The target is the bacterial REDY-like protein HapK: MPIVRFVFAALKPGVSAADYERFEREVDYVTAARLKTIVSYRTHRITETGAGLSGGPWDYVERIEVTDRAAYEVELALAGKELIDELYEKYLDKSKTVSVWSELVEP

The starting binder is a nanobody of 114 residues: QVQLVESGGGLVQAEGSLRLSCLVSGDIDGSYYIGWYRQAPGKQREFVARISSFGSEKYADSVRGRFTISKDNSKKTLYLQMGSLQPEDTAVYYCRLVYGEIYWGQGTQVTVSS

Here is the predicted structure of the unmutated complex.
């Protein structure tokens, strides 16, 4: 059963989308690929919002598929700490970050 | 298998300087973070400084302006240049690498006398 976290993220004021996306490709994707609990990690740029979400503060949605939620949270707190710190110091507004955990509704 | 070996610790007088080295054995490439933590007697291990494979640096507030982290990729060595040392900097200093897993060195003692 796929266990997936969706993270909605906003850039800090003045942060270039191109700079953040370069960091995602060169640092975040590479680092995430080395973590044992992350099956896949991809960041999506929000190009527009549907009805009911107009005016939301988010610029990106991240999809993080993991092997096990508890193991992922431990691994992220330890081996992901430096990456997460850099993300929120340089690129993302932590106060606007929200997330949900999900399971696939199988056909 | 990656291993980290620290060196350069010792006894130094207050306001003195030391340079710590951490030799990284094994193959690492791409994205990683490497840095220094320290542990004074009776205290928890605390962050000192770190540098990413792409050169992004971070320092604890207590050492900012006095310590400089750097790396020499050709020698596979991480450095911590410590200046304006104070007795409060006395601790065992540990090299830490984040490269998929977390690797620690054995530690090197730094003692700053008043």
């Amino acid at each position: 059963m796929p266990i997936v976290r969706f993270v909605f993220a906003a850039l800090k004021p003045g942060v270039s989308a191109a700079d953040y996306e370069r960091f995602e490709r060169e640092v975040d994707y590479v680092t995430a690929a080395r973590l044992k609990t992350i099956v896949s990690y991809r960041t999506h740029r929000i190009t527009e919002t549907g009805a009911g979400l107009s005016g939301g503060p988010w610029d990106y949605v991240e999809r993080i598929e993991v092997t096990d939620r508890a193991a992922y949270e431990v691994e992220l707190a330890l081996a992901g700490k430096e990456l997460i710190d850099e993300l929120y110091e340089k690129y993302l507004d932590k106060s606007k970050t929200v997330s949900v955990w999900s399971e696939l509704v199988e056909p | 298998q990656v291993q980290l070996v620290e060196s350069g610790g010792g006894l130094v007088q207050a306001e003195g300087s030391l340079r710590l080295s951490c030799l990284v054995s094994g193959d690492i490439d791409g994205s990683y973070y490497i840095g220094w933590y320290r542990q004074a007697p009776g205290k928890q291990r605390e962050f000192v400084a770190r540098i990413s494979s792409f050169g992004s640096e971070k320092y604890a507030d207590s050492v900012r302006g006095r310590f400089t982290i750097s790396k020499d990729n050709s020698k596979k060595t991480l450095y911590l240049q410590m200046g304006s040392l104070q007795p409060e900097d006395t601790a065992v200093y540990y090299c830490r690498l984040v490269y998929g897993e977390i690797y620690w060195g054995q530690g090197t003692q730094v003692t700053v006398s008043s």

The site is a largely helical surface of HapK, where hydrophobic Phe23, Val27, Leu78, Ala79 and Leu83 lie among acidic Glu26, Glu82, Glu86 and Glu89 and basic Arg34 and Lys90. All three of the nanobody's CDR loops reach it. Numbering runs sequentially along each chain and follows no antibody scheme. Structures and binding effects alike are computed, not measured, and may be mistaken.

The first variant is Tyr33Met/Phe54Leu. Binder Tyr33 in CDR1 lies against target Glu82, Leu83 and Glu86 and hydrogen-bonds to Glu86, while Phe54 in CDR2 rests on target Val27. The result is a predicted loss, and the variant cannot be placed reliably on HapK. Flexible aliphatic chains may be poor substitutes for these rings, though either replacement could be responsible.

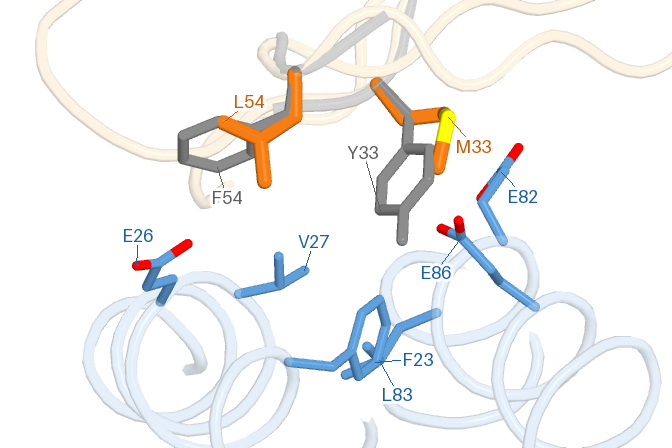
Tyr33Met/Phe54Leu overlaid on the earlier pose near target Val27, Glu82 and Glu86, with old side chains gray, new ones orange and target residues blue. Only one of the repeated predictions is pictured each time, with dashes for its possible hydrogen bonds; the discussion ignores those that don't recur across predictions.

Tyr32Asp/Tyr33Lys puts two charges into CDR1, replacing the same Tyr33 and a neighbor that has no consistent target contact. This too is a predicted loss, with an uncertain binding geometry. Lysine might seem suited to the target's glutamates, but any attraction apparently fails to offset the removed rings and the added aspartate.

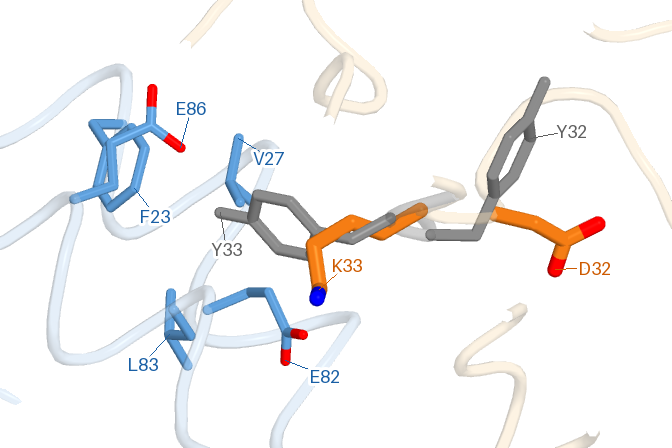
Tyr32Asp/Tyr33Lys overlaid on the earlier pose near target Glu82, Leu83 and Glu86.

Arg50Leu replaces a CDR2 arginine that only grazes target Glu82 and Glu86. A loss is predicted. No dependable complex emerges, but a positive charge may help beside these acids even without close contact.

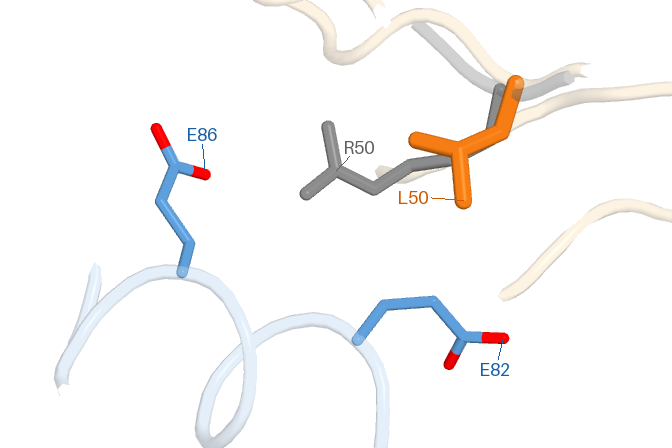
Arg50Leu beside target Glu82 and Glu86.

Ser31Ala/Val98Thr alters two loops. In CDR1, Ser31 touches target Val27 and Val30 and hydrogen-bonds through its backbone to Arg34; in CDR3, Val98 sits against target Ala79. The pair brings a predicted gain and becomes the current lead. Ala31 keeps the Val27 contact and the backbone bond, while Thr98 keeps Ala79 and adds a hydrogen bond to target Glu82. Threonine offers a hydroxyl within a valine-like shape, a plausible advantage, although this variant cannot separate the two replacements.

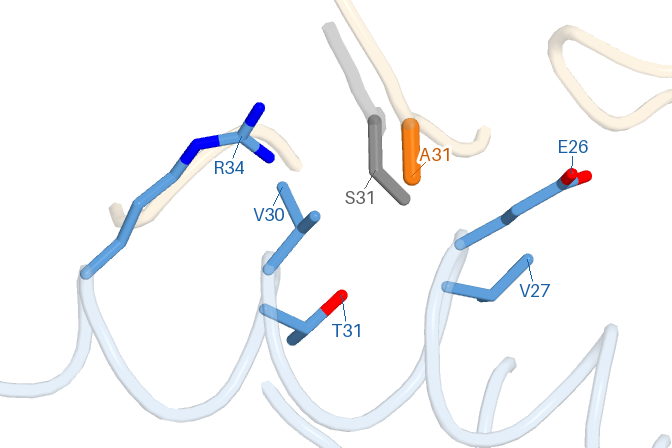
Ser31Ala with target Val27, Val30 and Arg34.

In Gly30Leu/Ile102Val, the CDR1 glycine being replaced skims target Arg34, and the CDR3 isoleucine covers target Leu78 and Ala79. The predicted loss is large, and the binder's position is unresolved. Leucine may crowd or strain CDR1, valine may cover the hydrophobic patch less well, or both.

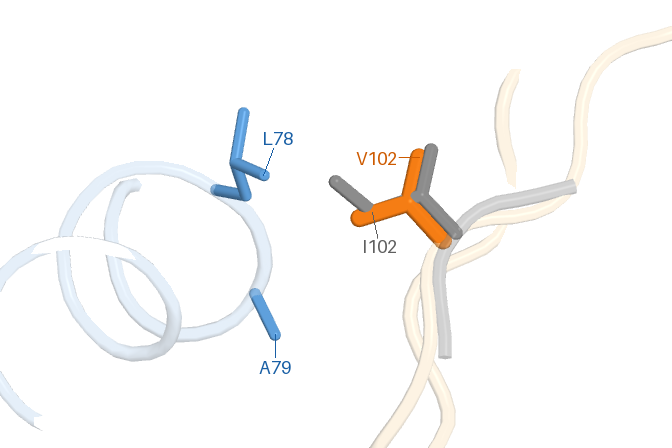
Ile102Val with target Leu78 and Ala79.

Asp29Glu/Tyr33Leu lengthens a CDR1 residue whose backbone bonds to target Arg34 and removes the ring lying over target Glu82, Leu83 and Glu86. A large predicted loss follows, without a trustworthy placement. Since a backbone bond can survive a change of side chain, the missing tyrosine is the likelier cause.

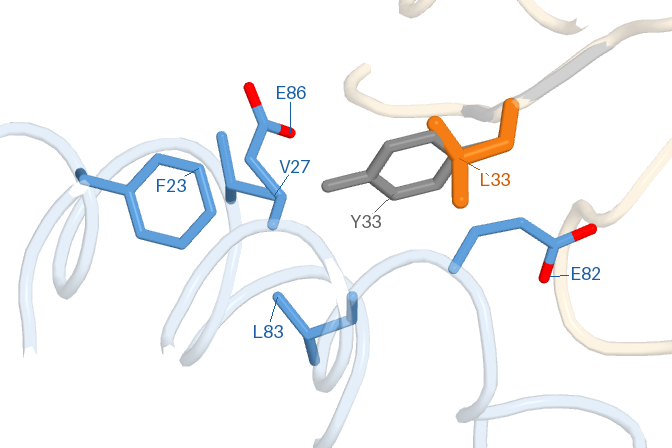
Tyr33Leu overlaid on the earlier pose near target Glu82, Leu83 and Glu86.

Tyr99Thr/Gly100Ser changes adjacent CDR3 residues. Tyr99 leans on target Arg34, and Gly100 lightly brushes target Arg34, Leu35 and Ala79. Against the current lead this is a predicted loss. The new contacts are uncertain; threonine may be too short to lie along the arginine, or the loop may need glycine's flexibility.

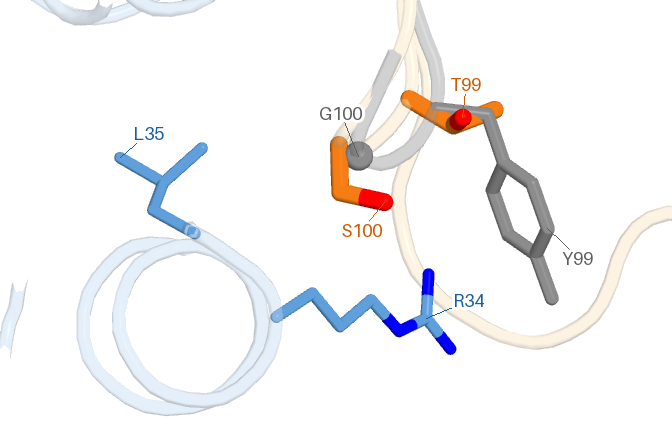
Tyr99Thr/Gly100Ser with target Arg34 and Leu35.

Thr98Asp replaces the CDR3 threonine that contacts target Ala79 and hydrogen-bonds to Glu82. It produces a large predicted loss and no settled binding mode. The likely reason is that a hydrogen-bond donor gives way to a negative charge beside the target's carboxylate.

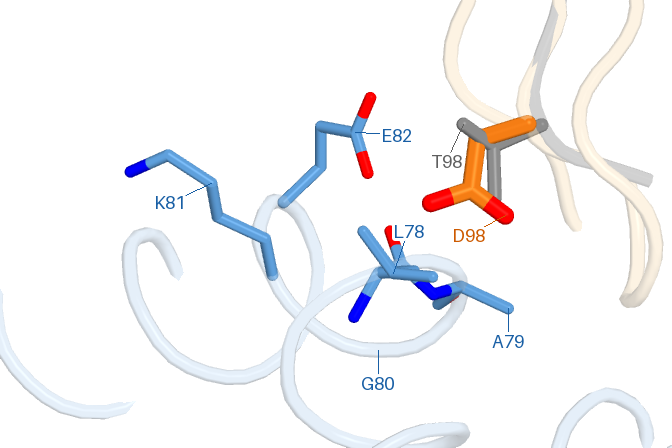
Thr98Asp overlaid on the earlier pose near target Ala79, Lys81 and Glu82.

Arg96Asn shortens a CDR3 residue that forms a salt bridge with target Glu82 and a hydrogen bond to the Leu78 backbone. Here again the predicted loss is large. The complex cannot be modelled with confidence, but asparagine probably lacks both the reach and the charge to serve Glu82.

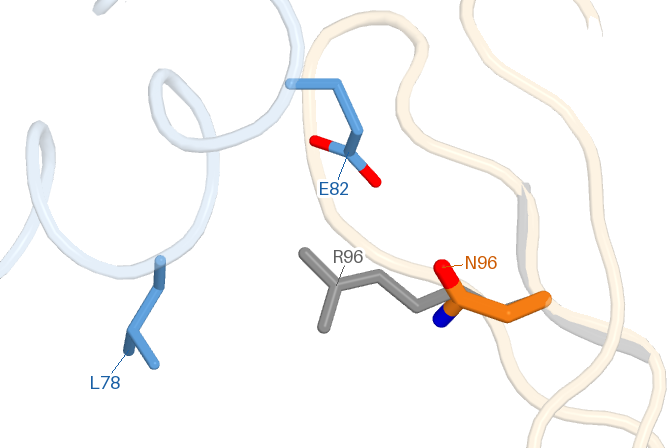
Arg96Asn overlaid on the earlier pose near target Leu78 and Glu82.

Tyr33Leu now appears alone, replacing the CDR1 ring that spans target Glu82, Leu83 and Glu86. The outcome is a large predicted loss, with no reliable placement. This replacement is therefore damaging without Asp29Glu. Hydrophobicity seems insufficient here: the position probably needs the flat ring, its hydroxyl bond to Glu86, or both.

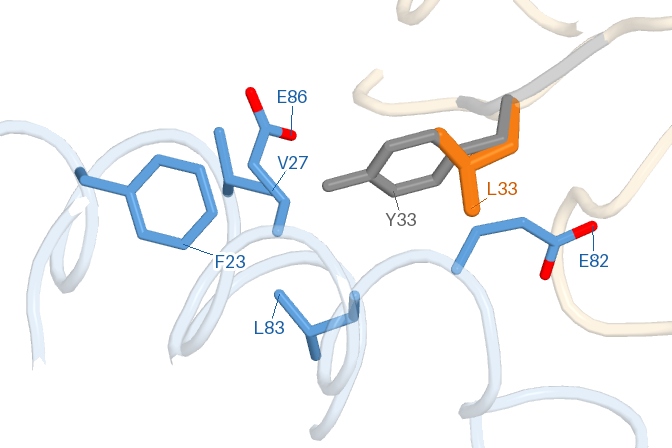
Tyr33Leu overlaid on the earlier pose among target Phe23, Val27, Glu82, Leu83 and Glu86.

Ser52Val changes a CDR2 serine that makes no persistent contact with HapK. It gives a large predicted gain and joins Ala31 and Thr98 in the current lead. Val52 rests against target Glu86. Next to it, binder Ser53 now meets target Phe23 and Val27 and bonds through its backbone to Glu86, while binder Ser56 gives up its bond to that glutamate. The branched valine may hold CDR2 in a better-fitting shape, so that its benefit spreads beyond its own contact.

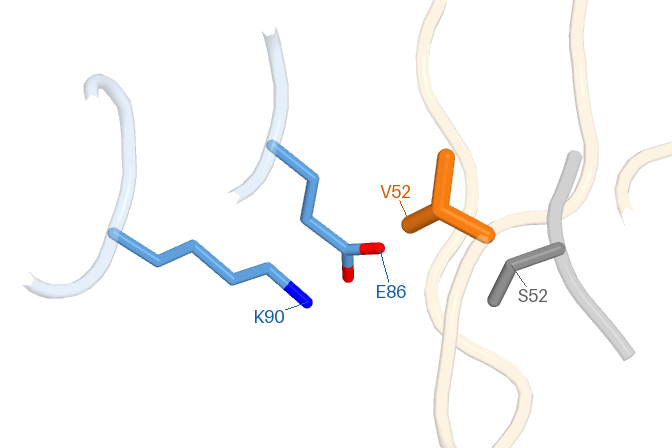
Ser52Val with target Glu86 and Lys90.

Lys58Asn/Thr98His replaces the CDR2 lysine that pairs with target Glu89 and the CDR3 threonine at target Ala79 and Glu82. The prediction is a large loss. Asn58 hardly reaches Glu89. His98 retains the threonine's contacts and adds a bond to the Ala79 backbone, yet binder Ile102 loses target Leu78 and Ala79, and binder Arg96 loses its bond to Leu78. The broken salt bridge, displacement of CDR3 by the larger histidine, or both may outweigh the added bond.

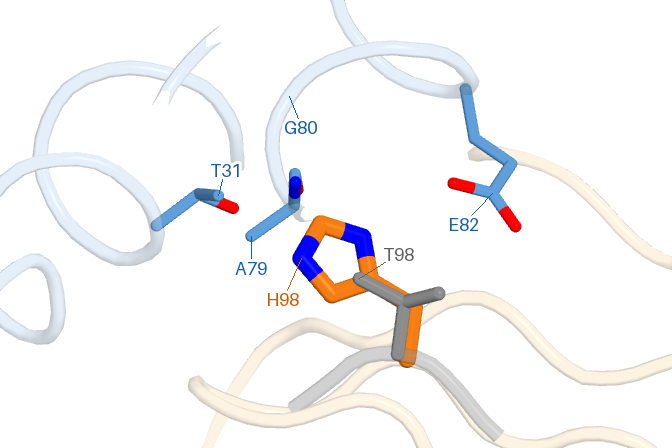
Thr98His with target Thr31, Ala79, Gly80 and Glu82.

Tyr99His/Ile102Phe alters the CDR3 contacts with target Arg34 and with target Leu78 and Ala79, respectively. It incurs a large predicted loss and leaves the binding geometry in doubt. Histidine offers the arginine a smaller face, and phenylalanine may fit poorly in isoleucine's place, but their effects cannot be told apart.

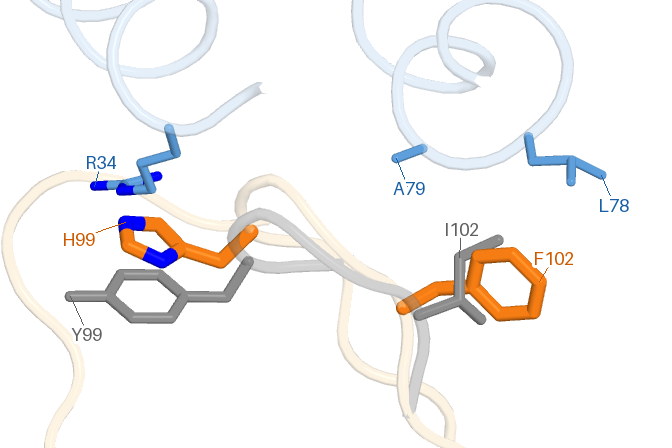
Tyr99His/Ile102Phe overlaid on the earlier pose near target Arg34, Leu78 and Ala79.

Ile102Trp enlarges only the side chain over target Leu78 and Ala79. A predicted loss results. Tryptophan still touches both residues, and binder Tyr33 gains contact with target Val27, so the contacts do not explain the decline.

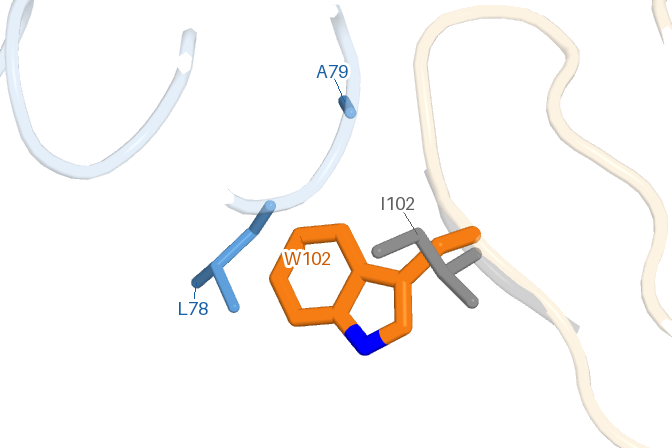
Ile102Trp with target Leu78 and Ala79.

Thr98Val restores the starting residue where threonine contacts target Ala79 and Glu82. The reversal is a predicted loss. Valine keeps Ala79 but loses Glu82, and a new backbone bond from binder Ser53 to target Lys90 does not compensate. With position 98 isolated, the comparison supports a contribution from threonine's hydroxyl.

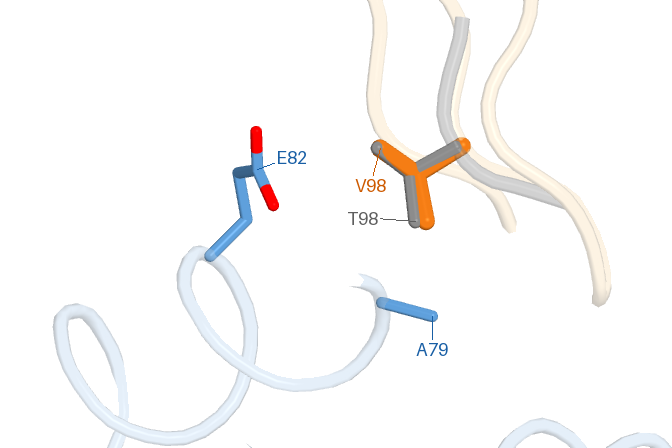
Thr98Val with target Ala79 and Glu82.

Asp29Ser/Arg50Lys changes the CDR1 residue whose backbone bonds to target Arg34, along with the CDR2 arginine, which in the current lead lies against target Glu82. This yields a predicted gain, and both replacements are kept. Ser29 preserves the backbone bond, Lys50 only skims Glu82, and binder Arg96 loses its bond to the target's Leu78 backbone. These contacts do not account for the gain, and neither replacement can be credited alone.

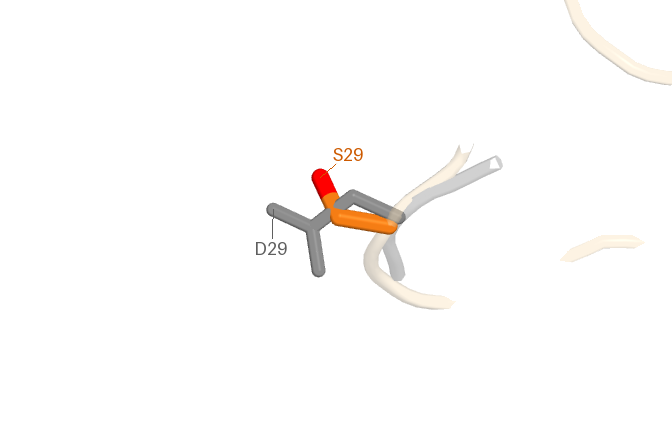
Asp29Ser, with no target residue near enough to be drawn.

Phe54Tyr adds a hydroxyl to the CDR2 ring that now nestles among target Arg22, Phe23, Glu26 and Val27. Predicted binding is essentially unchanged, and the current lead keeps phenylalanine. Tyr54 hydrogen-bonds to Glu26 but gives up the ring's packing, and binder Ser53 loses Val27, suggesting a roughly even trade.

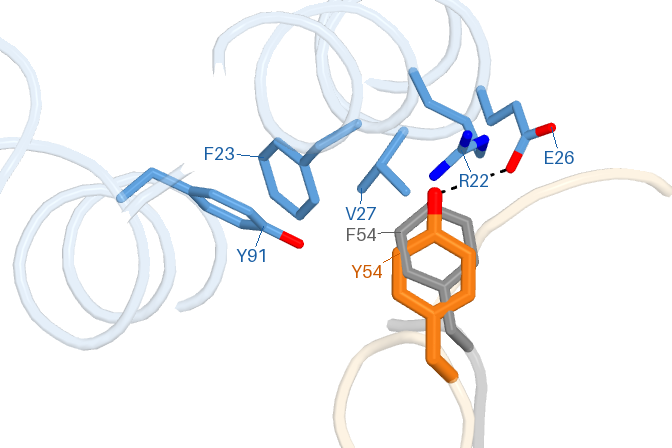
Phe54Tyr with target Arg22, Phe23, Glu26, Val27 and Tyr91.

The best design overall carries Asp29Ser/Ser31Ala/Arg50Lys/Ser52Val/Val98Thr and shows a large predicted gain over the start, with a confidently modelled interface: QVQLVESGGGLVQAEGSLRLSCLVSGDISGAYYIGWYRQAPGKQREFVAKIVSFGSEKYADSVRGRFTISKDNSKKTLYLQMGSLQPEDTAVYYCRLTYGEIYWGQGTQVTVSS

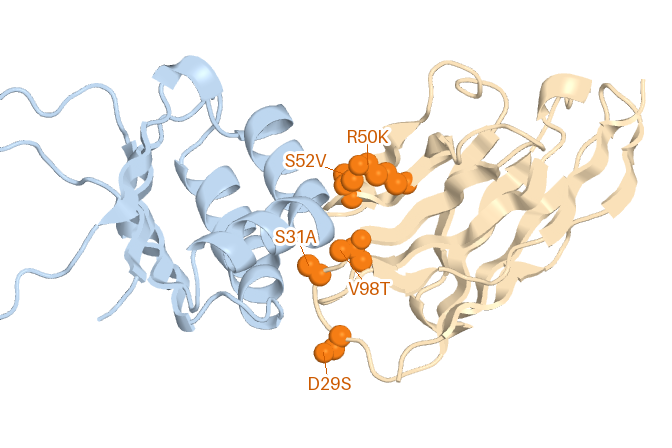
The final complex, with HapK pale blue, the binder pale orange and the side chains that differ from the start as orange spheres.

The predictions favor a binder that meets HapK's row of glutamates with donors and positive charges: Arg96 and a small, neutral Thr98 at target Glu82, Tyr33 at target Glu86, and probably Lys58 at target Glu89. In CDR2 they favor a compact hydrophobic Val52, with Ser53 and an aromatic residue at 54 over target Phe23 and Val27, and a basic residue at 50. Ile102 covers target Leu78 and Ala79. Tyr99 and the backbones of binder residues 29 and 31 hold target Arg34, while binder Glu101, never varied, pairs with target Lys36.

They disfavor aliphatic or charged substitutes for Tyr33, an acid at 98, removal of the charge at 50 or 96, and bulky rings at 102. An extra hydrogen bond brings no predicted gain in the variants that give up existing packing to make it.